Target, a glyoxalase family protein from Carnobacterium: MTQPIKGIFVNLPVKDLERSRDFFTQLDFNFDPLFTDETGSCMIIGENIYVMLLIEDYFKGFTHQAIADTSSQNEVIVTLLATSKAQVIELCEKAAAAGAEDQPVENTEKFMYYRRFKDLDGHLWEIMCFNMKEMK

Starting binder, a nanobody (VHH): QVKLQESGGGLVQPGGSLRLSCASSVPISLFNIVGWYRQAPGKQRELVAGIIGADNTEYADSVKGRFTISRDDAKNTVFLQMNSLTTEDTAVYYCNAFRGSSGHYLDYWGQGTQVTVSS

Modelled complex:
């Protein structure tokens, strides 16, 4: 039996920390004040699930490598599991209203629904949910 | 190879109880969703109860308050406790497990166990 991992921090570089905080606040995400300063902010996704928004110079200091150019390259997709289709739509509509670039997807299965967007720094997000009644 | 095996079905009188078990050949923690479905003669298969993640449960309206789904990760088993059974609960009950995301997923079904409620 594998010892379970207790949580996750995803570290994302951002060009403008206050702009990014404002963007995600419009999506109704909260930030942990204990882990927020001029170099970064800790966004609370769920119990023991966090995204650290880090200014680029600080992020580079950890890795000593160039930050990926999200305008022309894919880096990763961060997928969030929502509880309902209504939550997926609401979150993604708020993202679009806050300036996100909606990414077209084709929902072919009835038992799942998802949408994708790029945030203001080009990081790719996917919000999805399941409809257990349609699992066949 | 993943296998799901149901057990605990049988003949029971109205008002009685049964407990179904679904044994998995792999850890249940590998699945995003586990659940129980049933199919009565001449009807489509329908959701009975399911768990998304560790503890987010869903029940069909017809069984709410009477049935309880649970999982025991140490035993690699999903359970369905069925109380206050009626003849409308007569069906083949199937265990289902799902793993994956929008890009890639795997879906597993057991072979089913018969539950018959009659006097």
């Amino acid at each position: 039996m594998t010892q379970p991992i207790k949580g996750i921090f995803v570290n994302l570089p951002v060009k403008d920390l206050e702009r990014s905080r404002d963007f995600f606040t419009q999506l109704d995400f909260n930030f942990d004040p204990l882990f927020t300063d001029e170099t970064g902010s800790c966004m609370i996704i769920g119990e023991n699930i966090y995204v650290m928004l880090l200014i680029e110079d600080y992020f580079k200091g950890f890795t000593h490598q160039a930050i990926a150019d999200t305008s022309s390259q894919n880096e990763v997709i961060v997928t969030l599991l929502a509880t309902s289709k209504a939550q997926v739509i609401e979150l993604c509509e708020k993202a679009a209203a806050a300036g996100a670039e909606d990414q077209p997807v084709e929902n072919t299965e009835k038992f799942m629904y998802y949408r994708r967007f790029k945030d203001l720094d080009g990081h790719l997000w996917e919000i999805m949910c399941f409809n257990m009644k349609e699992m066949k | 190879q993943v296998k799901l095996q149901e057990s605990g079905g049988g003949l029971v009188q109205p008002g009685g109880s049964l407990r179904l078990s679904c044994a998995s050949s792999v850890p249940i923690s590998l699945f995003n969703i586990v659940g129980w479905y049933r199919q009565a003669p001449g009807k489509q298969r329908e959701l009975v109860a399911g768990i998304i993640g560790a503890d987010n449960t869903e029940y069909a309206d017809s069984v709410k308050g009477r049935f309880t789904i649970s999982r025991d990760d140490a035993k690699n088993t999903v359970f369905l406790q069925m109380n206050s059974l009626t003849t409308e609960d007569t069906a083949v009950y199937y265990c289902n497990a799902f793993r994956g995301s929008s890009g890639h997923y795997l879906d597993y079904w057991g072979q089913g166990t018969q539950v018959t409620v009659s006097s």

The site combines strand residues of the target, including Met112, Tyr114, Glu126, Met128 and Phe130, with loop residues Glu109 and Phe111 and the C-terminal stretch from Met132 to Lys136. Much of it is hydrophobic. Numbering runs sequentially along each chain and follows no antibody scheme.

In the starting binder, Ile33 in CDR1 lies against target Phe130 and Met132, and Ile52 in CDR2 also meets Met132. From CDR3, Phe98 contacts target Phe111, Phe130 and Met135, while Ser102 and Tyr105 hydrogen bond to target Glu126 and Glu109, respectively. The framework takes part too: Tyr37 hydrogen bonds to the backbone of target Met132, Leu47 rests on target Met132 and Lys133, and Trp109 on target Lys136.

Everything said here about binding comes from computation, as do the structures, and none of it is measured. Each round mutates the baseline, meaning the best design so far.

## Round 1: Asn32 to Val

Changing Asn32 to Val in CDR1 is predicted to improve binding. The asparagine only grazes target Phe130, whereas valine packs against the ring. A small hydrocarbon side chain is probably a better partner for phenylalanine than an amide, which has to give up water to make close contact. Val32 joins the baseline.

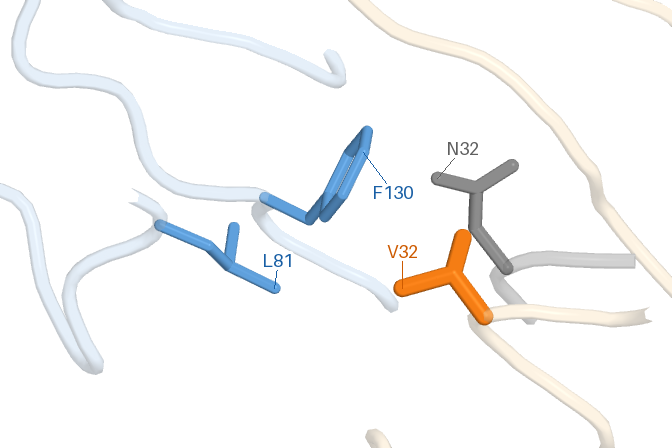
Asn32 to Val beside target Leu81 and Phe130, with the old side chain in gray, the new one in orange and target residues in blue. Throughout, dashed lines are the polar contacts of just the one model drawn; the text follows the consensus of the predictions, so the two can differ.

## Round 2: Ile52 to Asp

With Ile52 to Asp in CDR2, predicted affinity is far lower. Isoleucine sits against target Met132, and the mutant has no reliable binding pose from which to read new contacts. The likely problem is that a carboxylate is costly to bury beside a methionine, which offers no opposite charge in return. Ile52 stays.

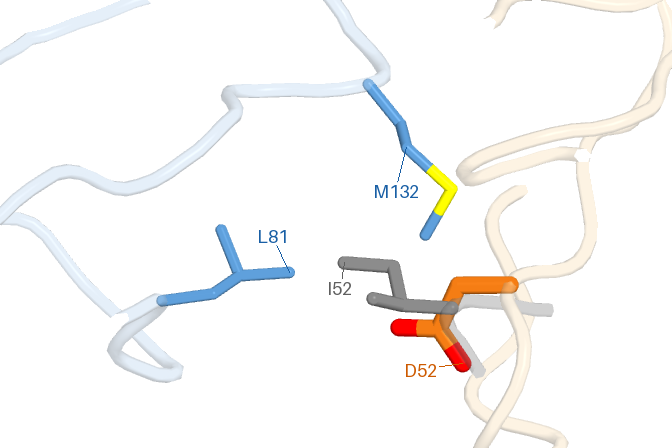
Ile52 to Asp, with target Leu81 and Met132.

## Round 3: Phe98 to Lys and Ser102 to Asn

Phe98 to Lys and Ser102 to Asn, both in CDR3, together rank far worse than the baseline. Phe98 normally nestles among target Phe111, Phe130 and Met135, while Ser102 touches target Tyr114 and hydrogen bonds to Glu126. The double mutant cannot be placed with confidence. Lysine would bring a charge into a hydrophobic cluster, and asparagine might not fit the serine's hydrogen bond geometry. Either could be responsible, and neither is kept.

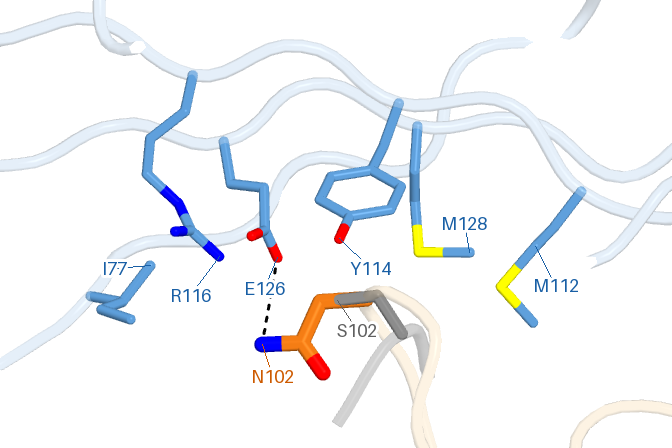
Ser102 to Asn, with target residues including Tyr114, Glu126 and Met128.

## Round 4: Gly50 to Leu and Tyr105 to His

Pairing Gly50 to Leu in CDR2 with Tyr105 to His in CDR3 is predicted to impair binding severely. In the baseline, Gly50 lies just within reach of target Met132, and Tyr105 both hydrogen bonds to target Glu109 and leans on Phe111 and Met112. No trustworthy pose emerges for the mutant. Leucine may need more room than there is, and the shorter histidine may not do both of the tyrosine's jobs, but this round cannot separate the two. Both are dropped.

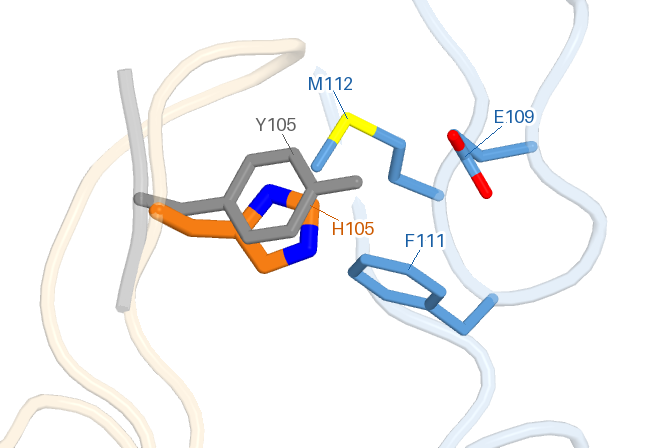
Tyr105 to His, with the variant laid onto the earlier design's pose, beside target Glu109, Phe111 and Met112.

## Round 5: Glu58 to Phe and Tyr105 to Arg

When Glu58 to Phe in CDR2 accompanies Tyr105 to Arg, predicted binding is greatly reduced. The pair replaces a glutamate that lies against target Met132 and the tyrosine that spans target Glu109, Phe111 and Met112. Arginine could in principle pair with Glu109, but the modelled complex is too uncertain to show it. Two poor results without Tyr105 suggest that the tyrosine matters, although a second mutation clouds each one. The baseline stands.

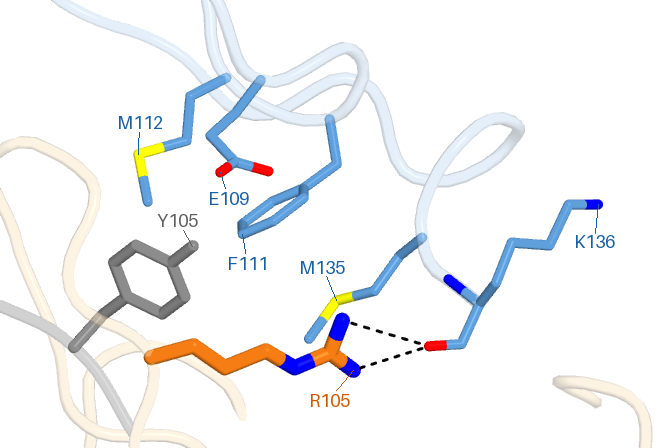
Tyr105 to Arg, with target residues including Glu109, Phe111 and Met112.

## Round 6: Gly103 to Thr

Gly103 to Thr in CDR3 ranks better. Glycine has no consistent contact with the target, and threonine only brushes target Arg116, so the contacts hardly explain the gain. One possibility is that replacing a flexible glycine steadies the loop carrying binder Ser102 and Tyr105. Thr103 is carried forward.

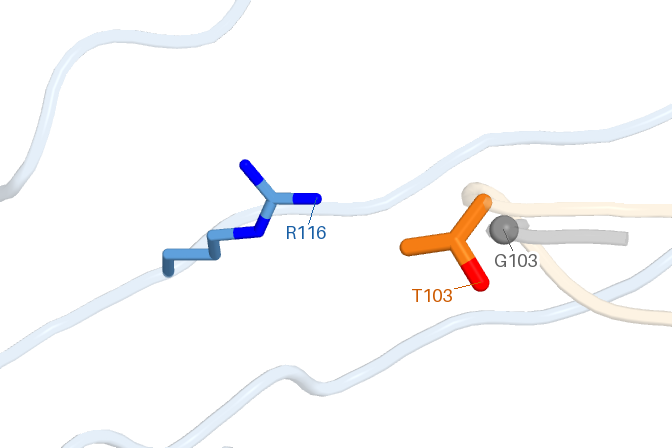
Gly103 to Thr, with target Arg116.

## Round 7: Phe98 to Trp

Mutating Phe98 to Trp lowers predicted affinity. Tryptophan meets the same target residues as phenylalanine, namely Phe111, Phe130 and Met135, and binder Ile33 gains contact with Met135. However, binder Tyr105 loses its hydrogen bond to target Glu109. The larger ring may shift CDR3 enough to break that bond. Phe98 remains in the baseline.

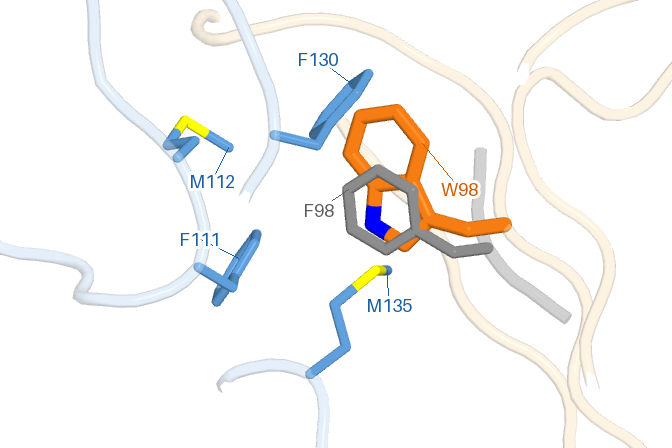
Phe98 to Trp among target Phe111, Met112, Phe130 and Met135.

## Round 8: Ile52 to His

Ile52 to His is predicted to be harmful. Firm contact with target Met132 gives way to glancing contacts with Thr83, Phe130 and Met132. Elsewhere, binder Arg45 gains a backbone hydrogen bond to target Lys136, while the bond from binder Tyr105 to target Glu109 disappears. As with aspartate, a more polar side chain seems a poor substitute for an aliphatic one here. The mutation is discarded.

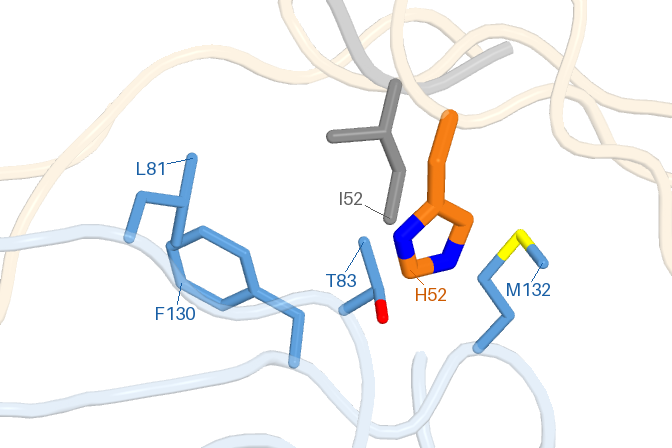
Ile52 to His, with target Leu81, Thr83, Phe130 and Met132.

## Round 9: Phe98 to Leu

With Phe98 to Leu, predicted affinity is higher. Leucine still reaches target Phe111, Phe130 and Met135, so those contacts do not require a ring. Binder Ile52 now also packs against target Phe130, and binder Tyr105 against target Glu109, though binder Glu58 loses its packing with target Met132.

Leucine thus ranks above phenylalanine, which ranks above tryptophan. A reasonable inference is that a more compact hydrophobic residue fills this spot while letting its neighbours settle closer. Leu98 enters the baseline.

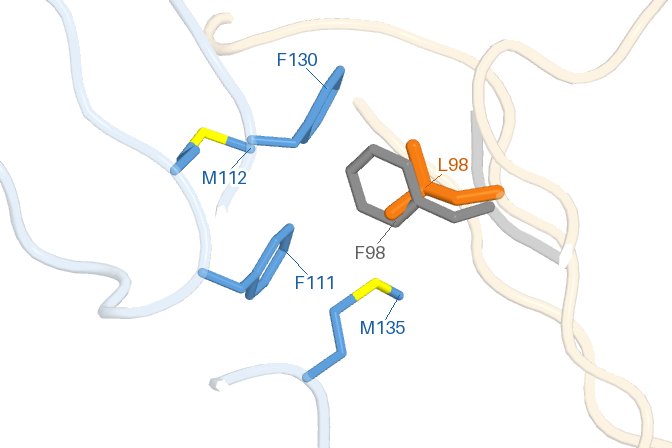
Phe98 to Leu among target Phe111, Met112, Phe130 and Met135.

## Round 10: Ile51 to Val and Asn96 to Trp

Ile51 to Val in CDR2 plus Asn96 to Trp in CDR3 leaves predicted binding essentially unchanged. Position 51 has only marginal contact with target Met132 either way. Trp96 presses on target Met132 and Met135, where asparagine merely skims Met135, but binder Leu98 loses its own hold on Met135. This looks like one contact traded for another, and neither mutation is adopted.

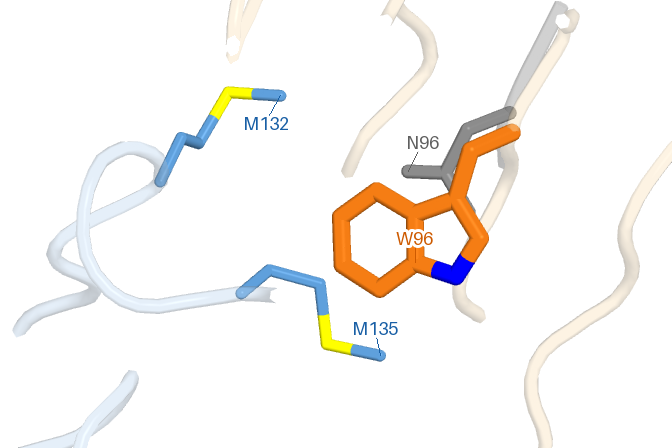
Asn96 to Trp, with target Met132 and Met135.

## Round 11: Ile52 to Thr

Ile52 to Thr ranks far worse. By now the isoleucine contacts both target Phe130 and Met132, and the threonine variant yields no dependable pose. Threonine shares isoleucine's branching but is shorter and carries a hydroxyl. Together with aspartate and histidine, it points to a need for nonpolar bulk at this position. The baseline keeps Ile52.

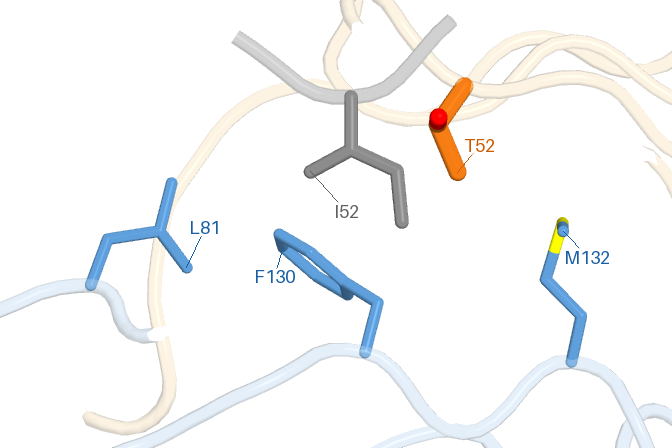
Ile52 to Thr, with target Leu81, Phe130 and Met132.

## Round 12: Gly100 to Leu

Gly100 to Leu in CDR3 reduces predicted binding. Glycine scarcely reaches target Phe130, while leucine lies against both Met128 and Phe130. Binder Val32, Ile33 and Thr103 also pick up target Leu81, Phe111 and Tyr114, respectively, and binder Ser102 loses its packing with Tyr114.

These contacts do not readily explain the drop. The loop may depend on a backbone shape that glycine adopts more easily, or on the exact seating of Ser102. Gly100 is retained.

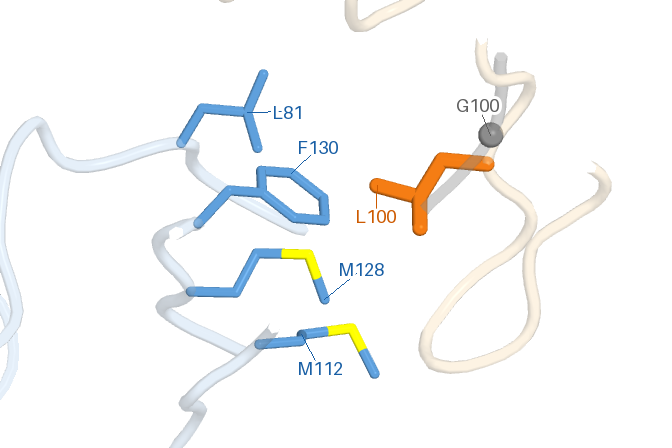
Gly100 to Leu, with target Leu81, Met112, Met128 and Phe130.

## Round 13: Gly50 to Ala

Gly50 to Ala is predicted to be very harmful. The added methyl group turns a faint contact with target Met132 into real packing, but binder Tyr37 stops packing against target Met132 and Met135, and binder Leu98 also loses Met135. In exchange, Tyr37 meets target Lys136, binder Glu58 hydrogen bonds to the Met132 backbone, and binder Asp61 forms a salt bridge with target Lys133.

Glycine apparently leaves the space that Met132 needs, and even a methyl group may displace the target's C-terminal stretch. That would also fit round 4, which includes leucine here. Gly50 stays.

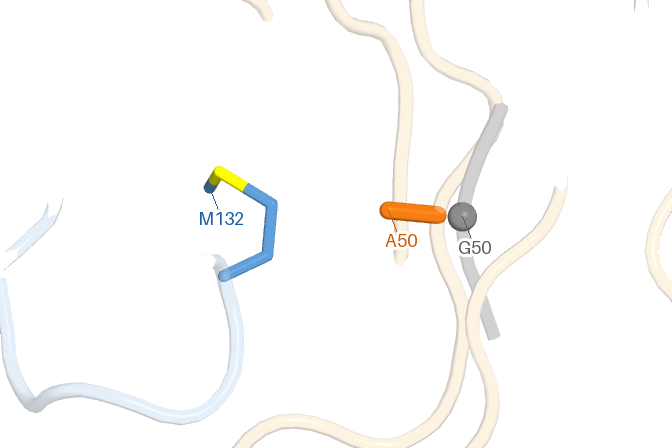
Gly50 to Ala, with target Met132.

## Round 14: Ile33 to Lys

Changing Ile33 to Lys in CDR1 makes predicted affinity much lower. The baseline isoleucine touches target Phe130, Met132 and Met135, at the hydrophobic centre of the site. The lysine variant has no convincing pose, plausibly because its charge would be buried there without a partner. It is not carried forward.

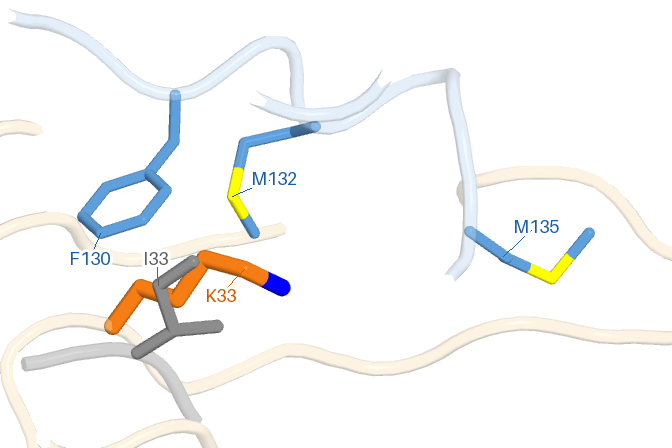
Ile33 to Lys, with target Phe130, Met132 and Met135.

## Round 15: Asn56 to Leu and Asp107 to Met

With Asn56 to Leu in CDR2 and Asp107 to Met in CDR3, predicted binding is improved. Leu56 settles against target Thr83, which asparagine only grazes. Met107 reaches target Phe111 and Met135, whereas aspartate makes no lasting contact. Each mutation swaps a little-used polar residue for a hydrophobic one that packs, so either or both could account for the gain. Both join the baseline.

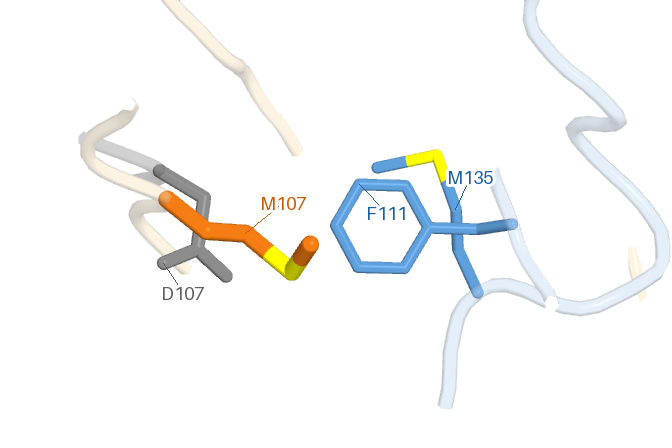
Asp107 to Met, with target Phe111 and Met135.

## Round 16: Ile52 to Leu and Met107 to Ile

The combination of Ile52 to Leu and Met107 to Ile is predicted to be helpful. Position 52 moves its packing from target Phe130 and Met132 to Thr83, while Ile107 keeps the contacts with target Phe111 and Met135. Binder Trp109 gains packing against target Met135 and a hydrogen bond to the backbone of Lys136.

Both mutations preserve hydrophobic character, so the benefit probably comes from shape, though it cannot be assigned to either alone. Position 52 seems able to change partners when it stays aliphatic and similar in size. Both mutations are kept.

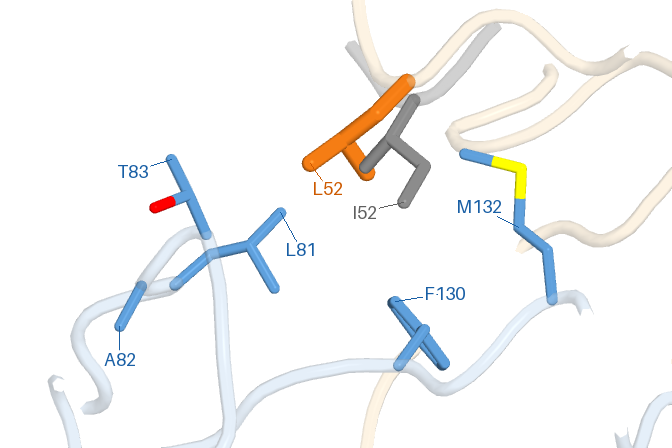
Ile52 to Leu, with target Leu81, Ala82, Thr83, Phe130 and Met132.

## The resulting design and what the predictions favor

The best design overall comes from round 16: QVKLQESGGGLVQPGGSLRLSCASSVPISLFVIVGWYRQAPGKQRELVAGILGADLTEYADSVKGRFTISRDDAKNTVFLQMNSLTTEDTAVYYCNALRGSSTHYLIYWGQGTQVTVSS

It carries Asn32 to Val, Ile52 to Leu, Asn56 to Leu, Phe98 to Leu, Gly103 to Thr and Asp107 to Ile. It ranks far better than the starting nanobody, and its interface is predicted with confidence.

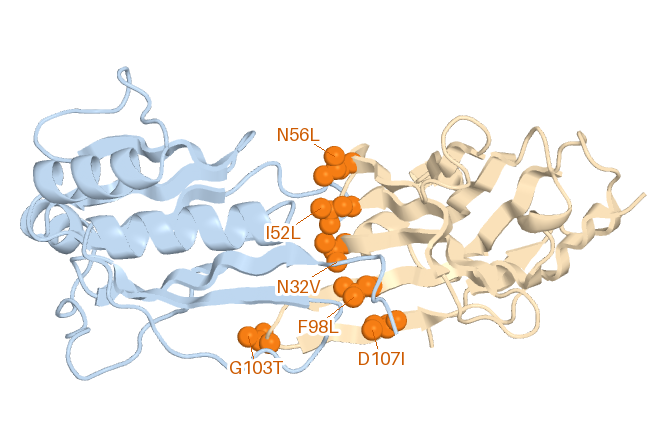
The whole final complex, with the target in pale blue, the binder in pale orange and the side chains that differ from the start as orange spheres.

The predictions favor moderately sized aliphatic side chains over the target's Phe111, Phe130, Met132 and Met135. Binder Val32, Ile33, Leu98 and Ile107 cover that patch, and Leu52 and Leu56 extend the interface to target Thr83. Framework residues Tyr37, Leu47 and Trp109 hold the target's C-terminal stretch, though none is mutated here. The hydroxyl-bearing Ser102 and Tyr105 hydrogen bond to target Glu126 and Glu109 and look worth preserving, with the caveat that they are only changed alongside other mutations.

The predictions disfavor lysine at binder position 33 and possibly at 98, polar or charged residues at 52, and a ring as large as tryptophan at 98. They also favor keeping glycine at 50 and 100, where an added side chain makes new contacts yet lowers predicted affinity.